# Side-chain swaps in a minibinder against a bacterial 8-oxo-dGTP diphosphatase

Target, bacterial 8-oxo-dGTP diphosphatase: MNHYKVVAAVIEHNGEVLCVQKGESKFDYLRYKYEFPGGKIEPGELEQDALLREIEEELDLQITVTHKIAVVNHQYPDFMVTLTAFLCLTSTRELKLTEHINANWLPKEHLKTLNWVGADQPIVERLQHL

Starting binder: SRREAYRRAMRRYERLAERVERLAEGNPKAQESLRVARSIIKQNPSLDQALTINEYLEELAEELEAQ

In silico complex, binder last:
């Protein structure tokens, strides 16, 4: 069974966080659900470098990584993920969706209106109490 | 069927949204929460997203009734 190491960015702008919607997937537990943007760490790549690379590729967005806020180990039916989440800042909401089908900026208190992928749910819960 | 489940979810949504609207009278934070839920529904959500909104609105209604 595959085990992926993934980074995710909790990107803040004007008191709201960026939530992105996944598109079609062969896995029903990922399909059309929401996540914090990010991706797999490549061999030999530092976590923050992977994060900056993934956010530029997926969103064409400049971010400043501030600090790690969570590490989540999550077992999906077909694979396991270790997700490291970082708090990030940006000065603009201008972005381009290259991988995701939708994006929402929401205050922390409204994050539970979205149906999150399993690995990101502990991050959403943590943000409710910060 | 999934199509029938979606129609049932939307009928429940309409009842919950109306209930929360009444309970949120004079409560700007609750009114904003309802507005956000409605905006997500307008995006033609998946069944799972619609069910998430219904759970969210039911919890909000229960909190408002407890006040």
């Amino acid at each position: 069974m595959n085990h992926y190491k993934v980074v995710a960015a909790v990107i803040e702008h004007n008191g709201e966080v960026l939530c992105v919607q996944k598109g079609e997937s062969k896995f029903d537990y990922l399909r059309y659900k929401y996540e914090f943007p990010g991706g797999k760490i490549e061999p030999g790549e530092l976590e923050q470098d992977a994060l900056l690379r993934e956010i530029e590729e997926e969103l064409d967005l400049q971010i400043t990584v501030t600090h790690k806020i969570a590490v989540v180990n999550h077992q999906y039916p077909d694979f396991m993920v270790t997700l490291t989440a970082f708090l990030c800042l940006t000065s603009t909401r201008e972005l381009k969706l290259t991988e995701h089908i939708n994006a929402n900026w929401l205050p922390k208190e409204h994050l539970k209106t979205l149906n999150w992928v399993g690995a990101d749910q502990p991050i959403v819960e943590r943000l409710q109490h910060l | 069927s999934r199509r029938e489940a979606y129609r049932r979810a939307m009928r429940r949504y309409e009842r919950l949204a109306e209930r929360v609207e009444r309970l949120a009278e004079g409560n700007p934070k609750a009114q904003e929460s309802l507005r956000v839920a409605r905006s997500i529904i307008k995006q033609n959500p998946s069944l799972d997203q619609a069910l998430t909104i219904n759970e969210y609105l039911e919890e909000l209604a229960e909190e408002l009734e407890a006040q």

All structures and binding changes described here were predicted by computation, and none was measured.

Step 1. Predicted binding with Glu32Lys was far worse than that of the running best, the starting design. Glu32, in the binder's second helix, had rested against the target's His110, and the lysine variant could not be placed with confidence. Histidine can donate a hydrogen bond or carry a positive charge, so it plausibly prefers an acidic neighbour to a basic one.

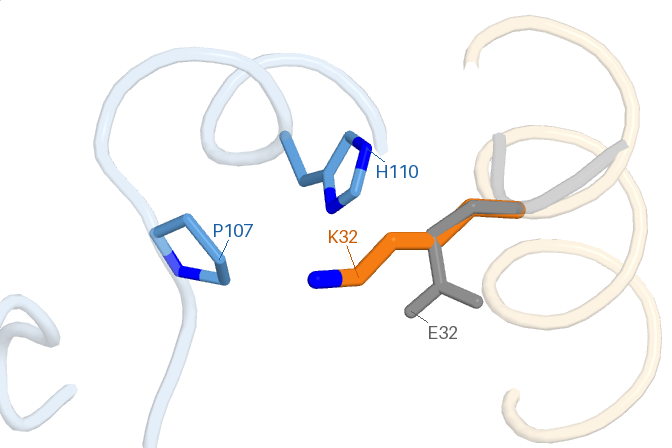
Glu32Lys laid onto the earlier pose near the target's Pro107 and His110, with the old side chain gray, the new one orange and target residues blue. Throughout, dashed lines are the polar contacts of just the one model drawn; the text counts only contacts that most of the models share.

Step 2. When Val36Ala was applied, predicted binding dropped steeply. Val36, one turn further along helix 2, had packed against the target's His110 and Thr113. Alanine lacks valine's two branching methyl groups and probably left a gap there. No reliable complex emerged.

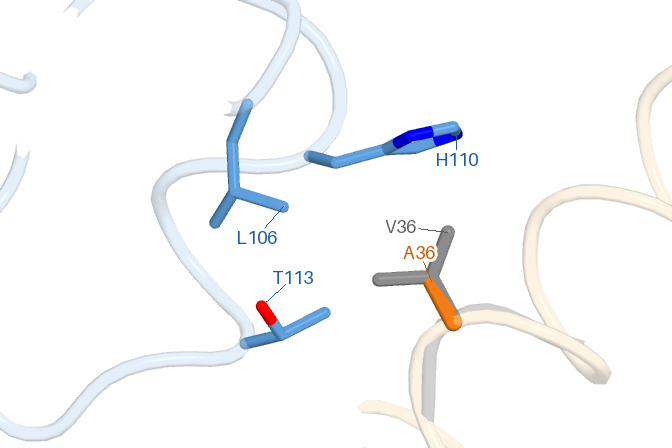
Val36Ala laid onto the earlier pose, with the target's Leu106, His110 and Thr113.

Step 3. Glu32Lys/Tyr56Phe appeared to compromise modelled binding severely. Tyr56, in helix 3, had lain against the target's Lys112 and Thr113, and phenylalanine keeps its ring without the hydroxyl. The variant had no dependable pose, but the lysine alone had done as much, so little could be learned about the hydroxyl.

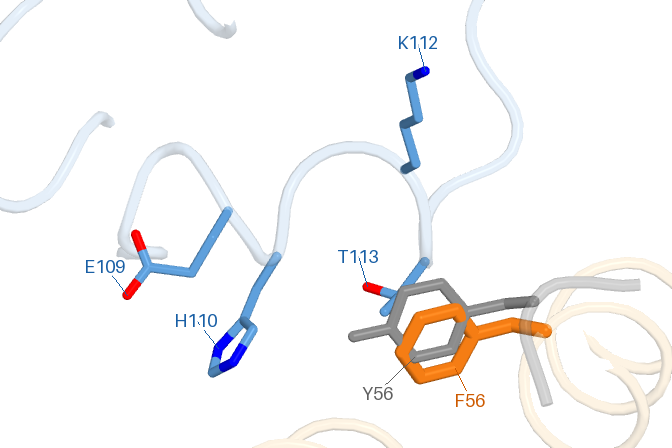
Tyr56Phe with the target's Glu109, His110, Lys112 and Thr113.

Step 4. The verdict on Gln49Ala was a loss in predicted affinity. Gln49, in helix 3, had hydrogen-bonded to the target's backbone at Thr113 and Asn115 while packing on Leu114 and Asn115. A methyl group cannot make those bonds, which may explain why the binding mode became uncertain.

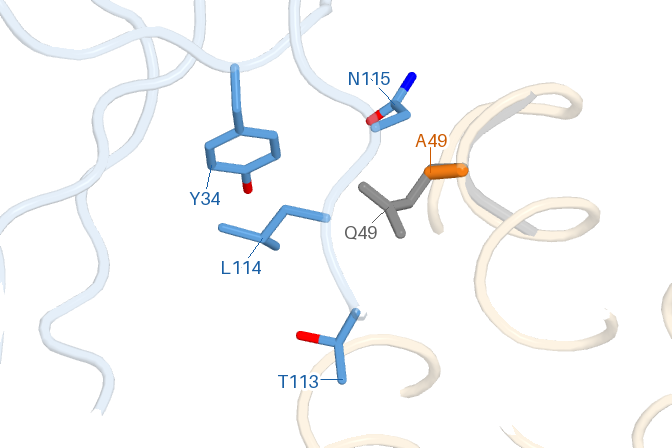
Gln49Ala laid onto the earlier pose, with the target's Tyr34, Thr113, Leu114 and Asn115.

Step 5. For binding to the target, Gln49Asn/Tyr56Phe was predicted to be harmful. Asparagine keeps glutamine's amide but is one carbon shorter, perhaps too short to reach the target's backbone. With the tyrosine hydroxyl also gone and no trustworthy pose, neither swap could be singled out.

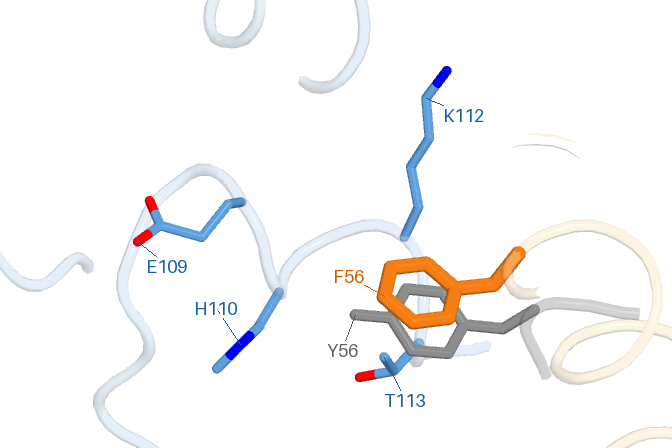
Tyr56Phe in this double variant, with the target's Glu109, His110, Lys112 and Thr113.

Step 6. Gln49Asn/Ile53Met was expected to bind far more weakly than the running best. Ile53, in helix 3, had packed on the target's Thr113. Methionine is also nonpolar, but longer and more flexible, so looser packing may have compounded the shortened amide at position 49. The model found no convincing placement.

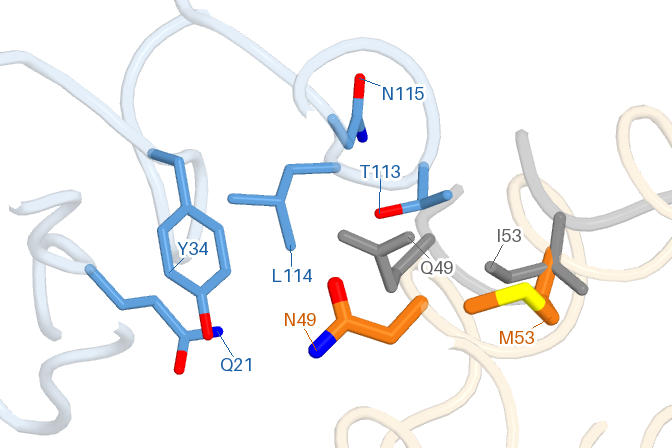
Gln49Asn/Ile53Met with the target's Tyr34, Thr113, Leu114 and Asn115.

Step 7. With Val36Ile/Thr52Gln, computed binding fell sharply. Both swaps enlarged a contact residue: Val36 against the target's His110 and Thr113, and Thr52, in helix 3, against its Asn115. Crowding at either site could account for the unresolved pose.

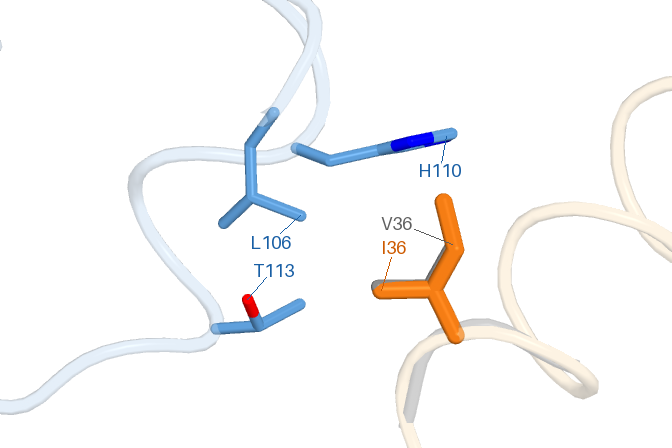
Val36Ile laid onto the earlier pose, with the target's Leu106, His110 and Thr113.

Step 8. Glu32Tyr/Val36Thr appeared to weaken predicted binding greatly. Both original residues had touched the target's His110. Tyrosine replaced an acid with a bulky ring, while threonine kept valine's shape but put a hydroxyl into a packing site. Either might have disturbed the fit, and no firm pose was found.

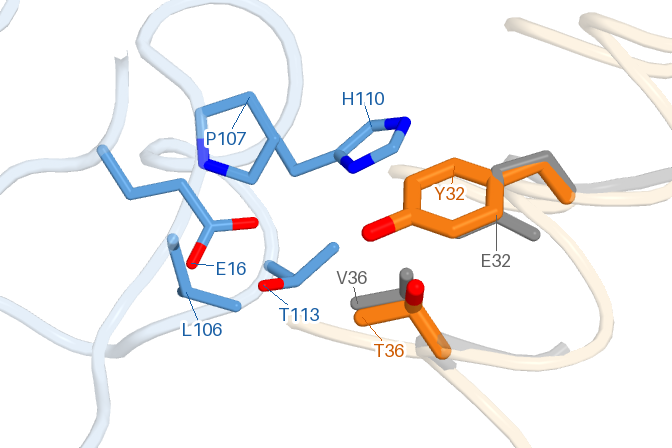
Glu32Tyr/Val36Thr laid onto the earlier pose, with the target's Leu106, Pro107, His110 and Thr113.

Step 9. The reading on Ile40Val was a large loss in modelled affinity. Ile40, in helix 2, had packed on the target's Thr113 and Leu114. Removing a single carbon left the complex poorly defined, suggesting that this position needed the reach of the longer side chain.

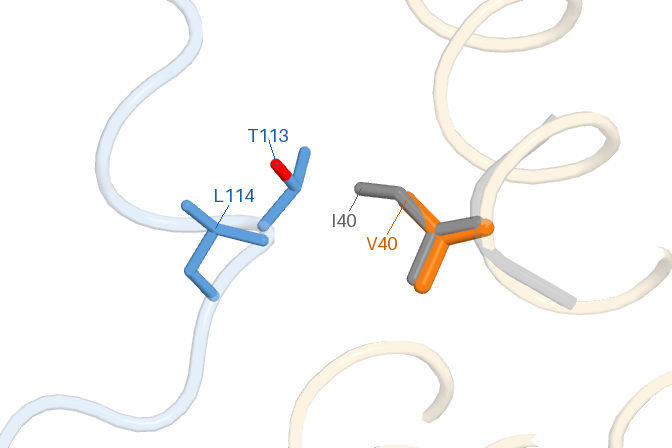
Ile40Val laid onto the earlier pose, with the target's Thr113 and Leu114.

Step 10. For predicted binding, Arg7Glu/Ser46Gly was beneficial, and it became the running best. Position 7, in helix 1, had no lasting target contact before or after. Ser46, in the loop before helix 3, had only grazed the target's Asn115; glycine gave up that touch, and the binder's Gln49 stopped packing on Asn115. These contacts did not explain the gain, though glycine may have eased the loop's turn.

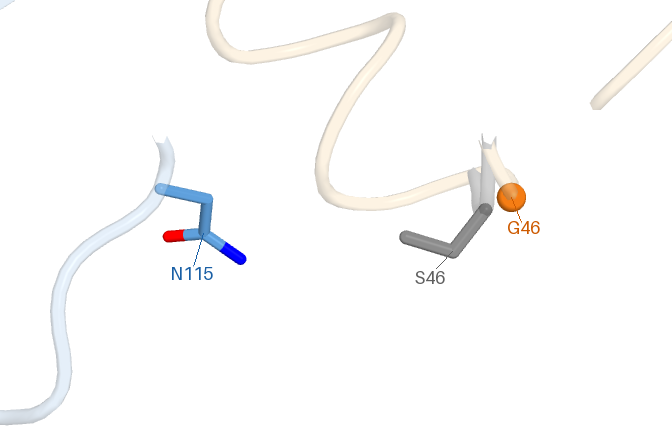
Ser46Gly with the target's Asn115.

Step 11. Predicted binding with Gln49Glu/Ile53Gln was far poorer than that of the new running best. Gln49 had still been bonded to the target's backbone at Thr113 and Asn115. Glutamate matches its length but cannot donate hydrogen bonds, and glutamine at 53 made the contact with the target's Thr113 polar. Either change could explain why the variant had no credible pose.

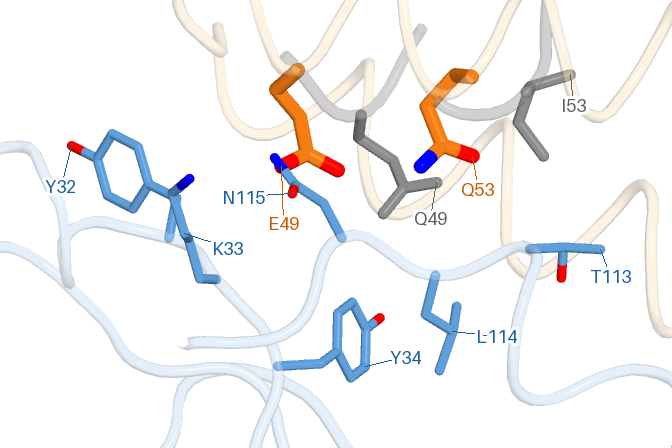
Gln49Glu/Ile53Gln with the target's Lys33, Tyr34, Thr113, Leu114 and Asn115.

Step 12. Once Met10Arg was applied, predicted binding went up, and the swap was kept. Neither side chain at this helix 1 position held a steady contact with the target, so the effect was presumably indirect. Elsewhere, the binder's Gln43 traded its hydrogen bond to the target's Asn102 for packing on that residue and a bond to the backbone of Ala103. The backbone of the binder's Pro45 also gained a hydrogen bond to the target's Gln21.

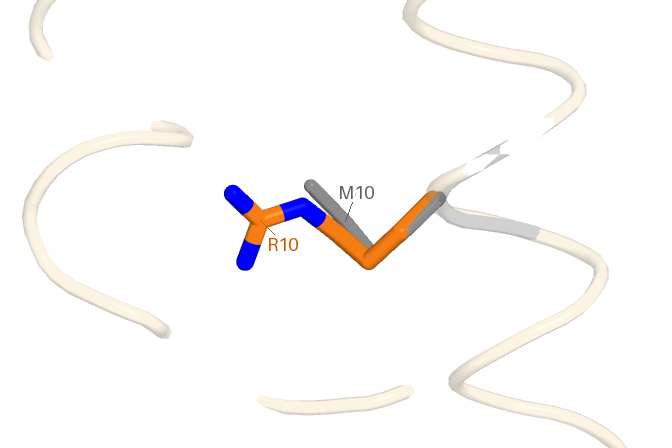
Met10Arg with the old binder laid onto the new pose and no target residue near enough to draw.

Step 13. Ser33Gln/Thr52Gln/Ile53Leu appeared to undermine modelled binding badly. The binder's Ser33, in helix 2, had just brushed the target's His110, while Thr52 and Ile53 had packed on its Asn115 and Thr113. Two longer side chains and a rebranched one may have held the helices off the target, but without a settled pose the cause stayed open.

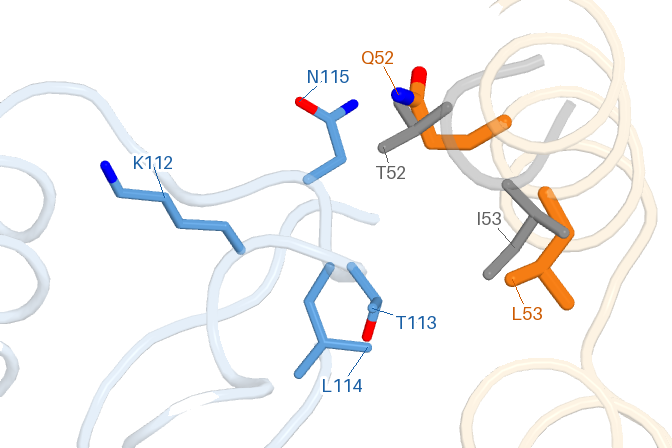
Thr52Gln/Ile53Leu with the target's Lys112, Thr113, Leu114 and Asn115.

Step 14. The verdict on Glu21Ala/Ser33Gly/Ile40Leu was a gain in predicted affinity, and all three were carried forward. Ile40 had by then been packing only on the target's Leu114, whereas leucine reached Thr113 as well. Gly33 still skimmed the target's His110, and position 21, in helix 1, made no steady contact. The binder's Glu32 gained a hydrogen bond to His110 and packing on Pro107, despite coming close to the like-charged Glu109. The contacts gained in step 12 disappeared. A closer fit of helix 2 was a plausible cause, though no swap could be credited alone.

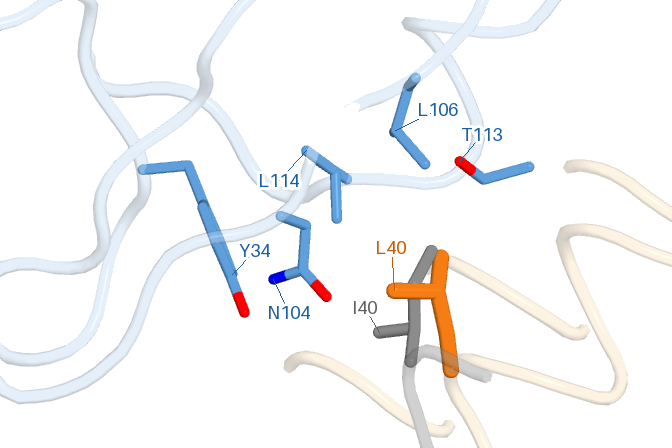
Ile40Leu with the target's Tyr34, Asn104, Leu106, Thr113 and Leu114.

Step 15. For binding to the target, Tyr6Leu was predicted to be helpful, giving a new running best. Neither residue at this helix 1 site touched the target consistently, so contacts offered no explanation. Leucine favors helices and may have steadied the binder's own fold.

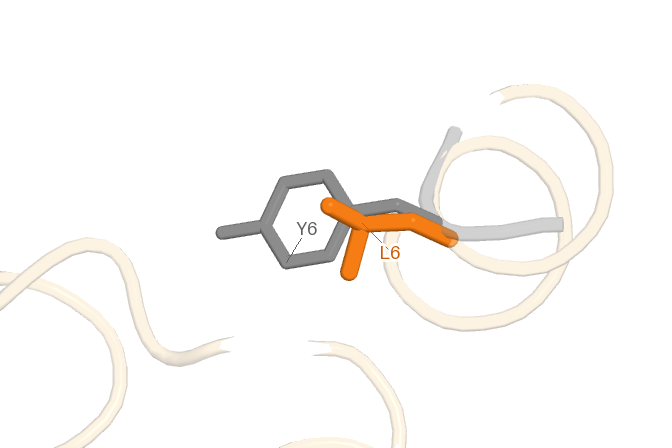
Tyr6Leu, with no target residue near enough to draw.

Step 16. Glu32Asn/Thr52Met was expected to bind far less well than the running best. Glu32 had been hydrogen-bonded to the target's His110, which the shorter, neutral asparagine might not reach. Thr52 had fitted against the target's Leu114 and Asn115, where methionine would need more room. The pair could not be positioned reliably.

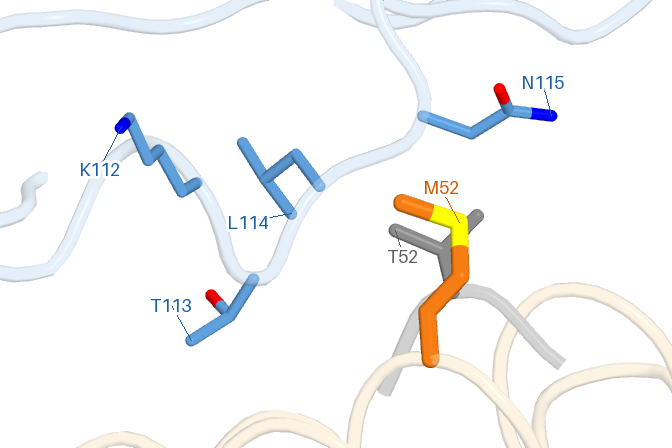
Thr52Met with the target's Lys112, Thr113, Leu114 and Asn115.

Step 17. With Glu32Ser/Leu40Phe, computed binding went down steeply. Serine was probably too short to keep glutamate's contacts with the target's Pro107 and His110, and a rigid ring may have overfilled leucine's place against Thr113 and Leu114. The pose was again uncertain, and the two effects could not be separated.

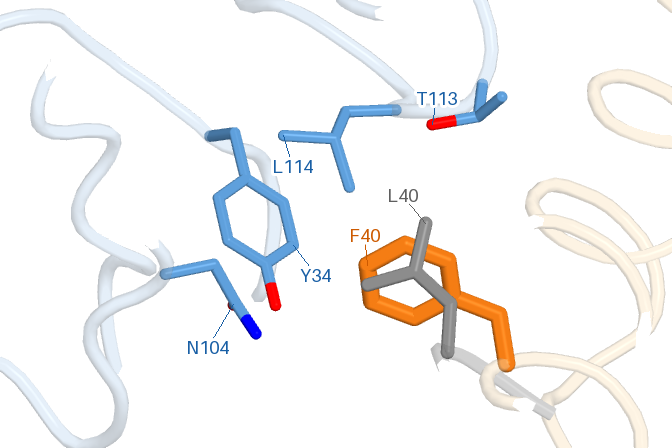
Leu40Phe with the target's Tyr34, Asn104, Thr113 and Leu114.

The best design overall came from step 15 and carried Tyr6Leu/Arg7Glu/Met10Arg/Glu21Ala/Ser33Gly/Ile40Leu/Ser46Gly. It had a confidently modelled interface and was predicted to bind far better than the start.

Final binder: SRREALERARRRYERLAERVARLAEGNPKAQEGLRVARSLIKQNPGLDQALTINEYLEELAEELEAQ

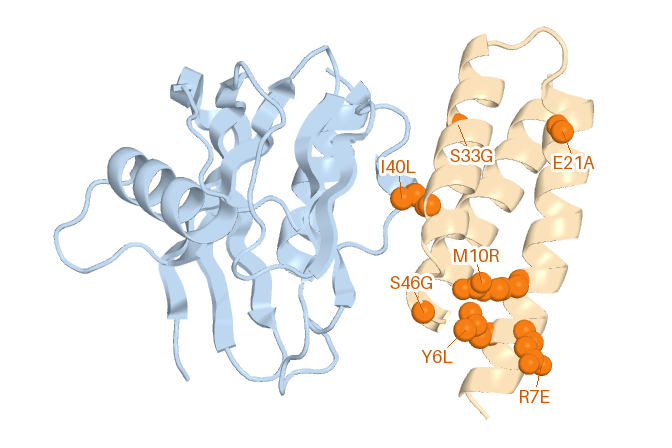
The whole final complex, with the target pale blue, the binder pale orange and side chains that differ from the start as orange spheres.

The predictions favored a binder whose second and third helices fitted closely around the target's stretch from Leu106 to Asn115. On helix 2, they favored mid-sized aliphatic side chains: Val36 against the target's Leu106, His110 and Thr113, and Leu40 against Thr113 and Leu114. The binder's Glu32 supplied an acidic hydrogen-bond partner for His110, Lys29 packed on the target's Glu109, and Gln43 bonded to its Asn102 and Asn104. On helix 3, the long amide of Gln49 reached the target's backbone at Thr113 and Asn115, and the compact Thr52 sat against Leu114 and Asn115. The binder's Tyr56 laid its ring on Lys112 and Thr113 and hydrogen-bonded to His110.

The clearest things to avoid, each tested alone, were lysine at binder position 32, alanine at 36 or 49, and valine at 40. Larger side chains at 33, 36 and 52, phenylalanine at 40 or 56, and other replacements at 32, 36, 49 and 53 fared poorly only in combinations, so that evidence was weaker. The predictions favored keeping the central contacts while varying helix 1 and the rim of the interface, although the gains from helix 1 were not explained by any direct contact.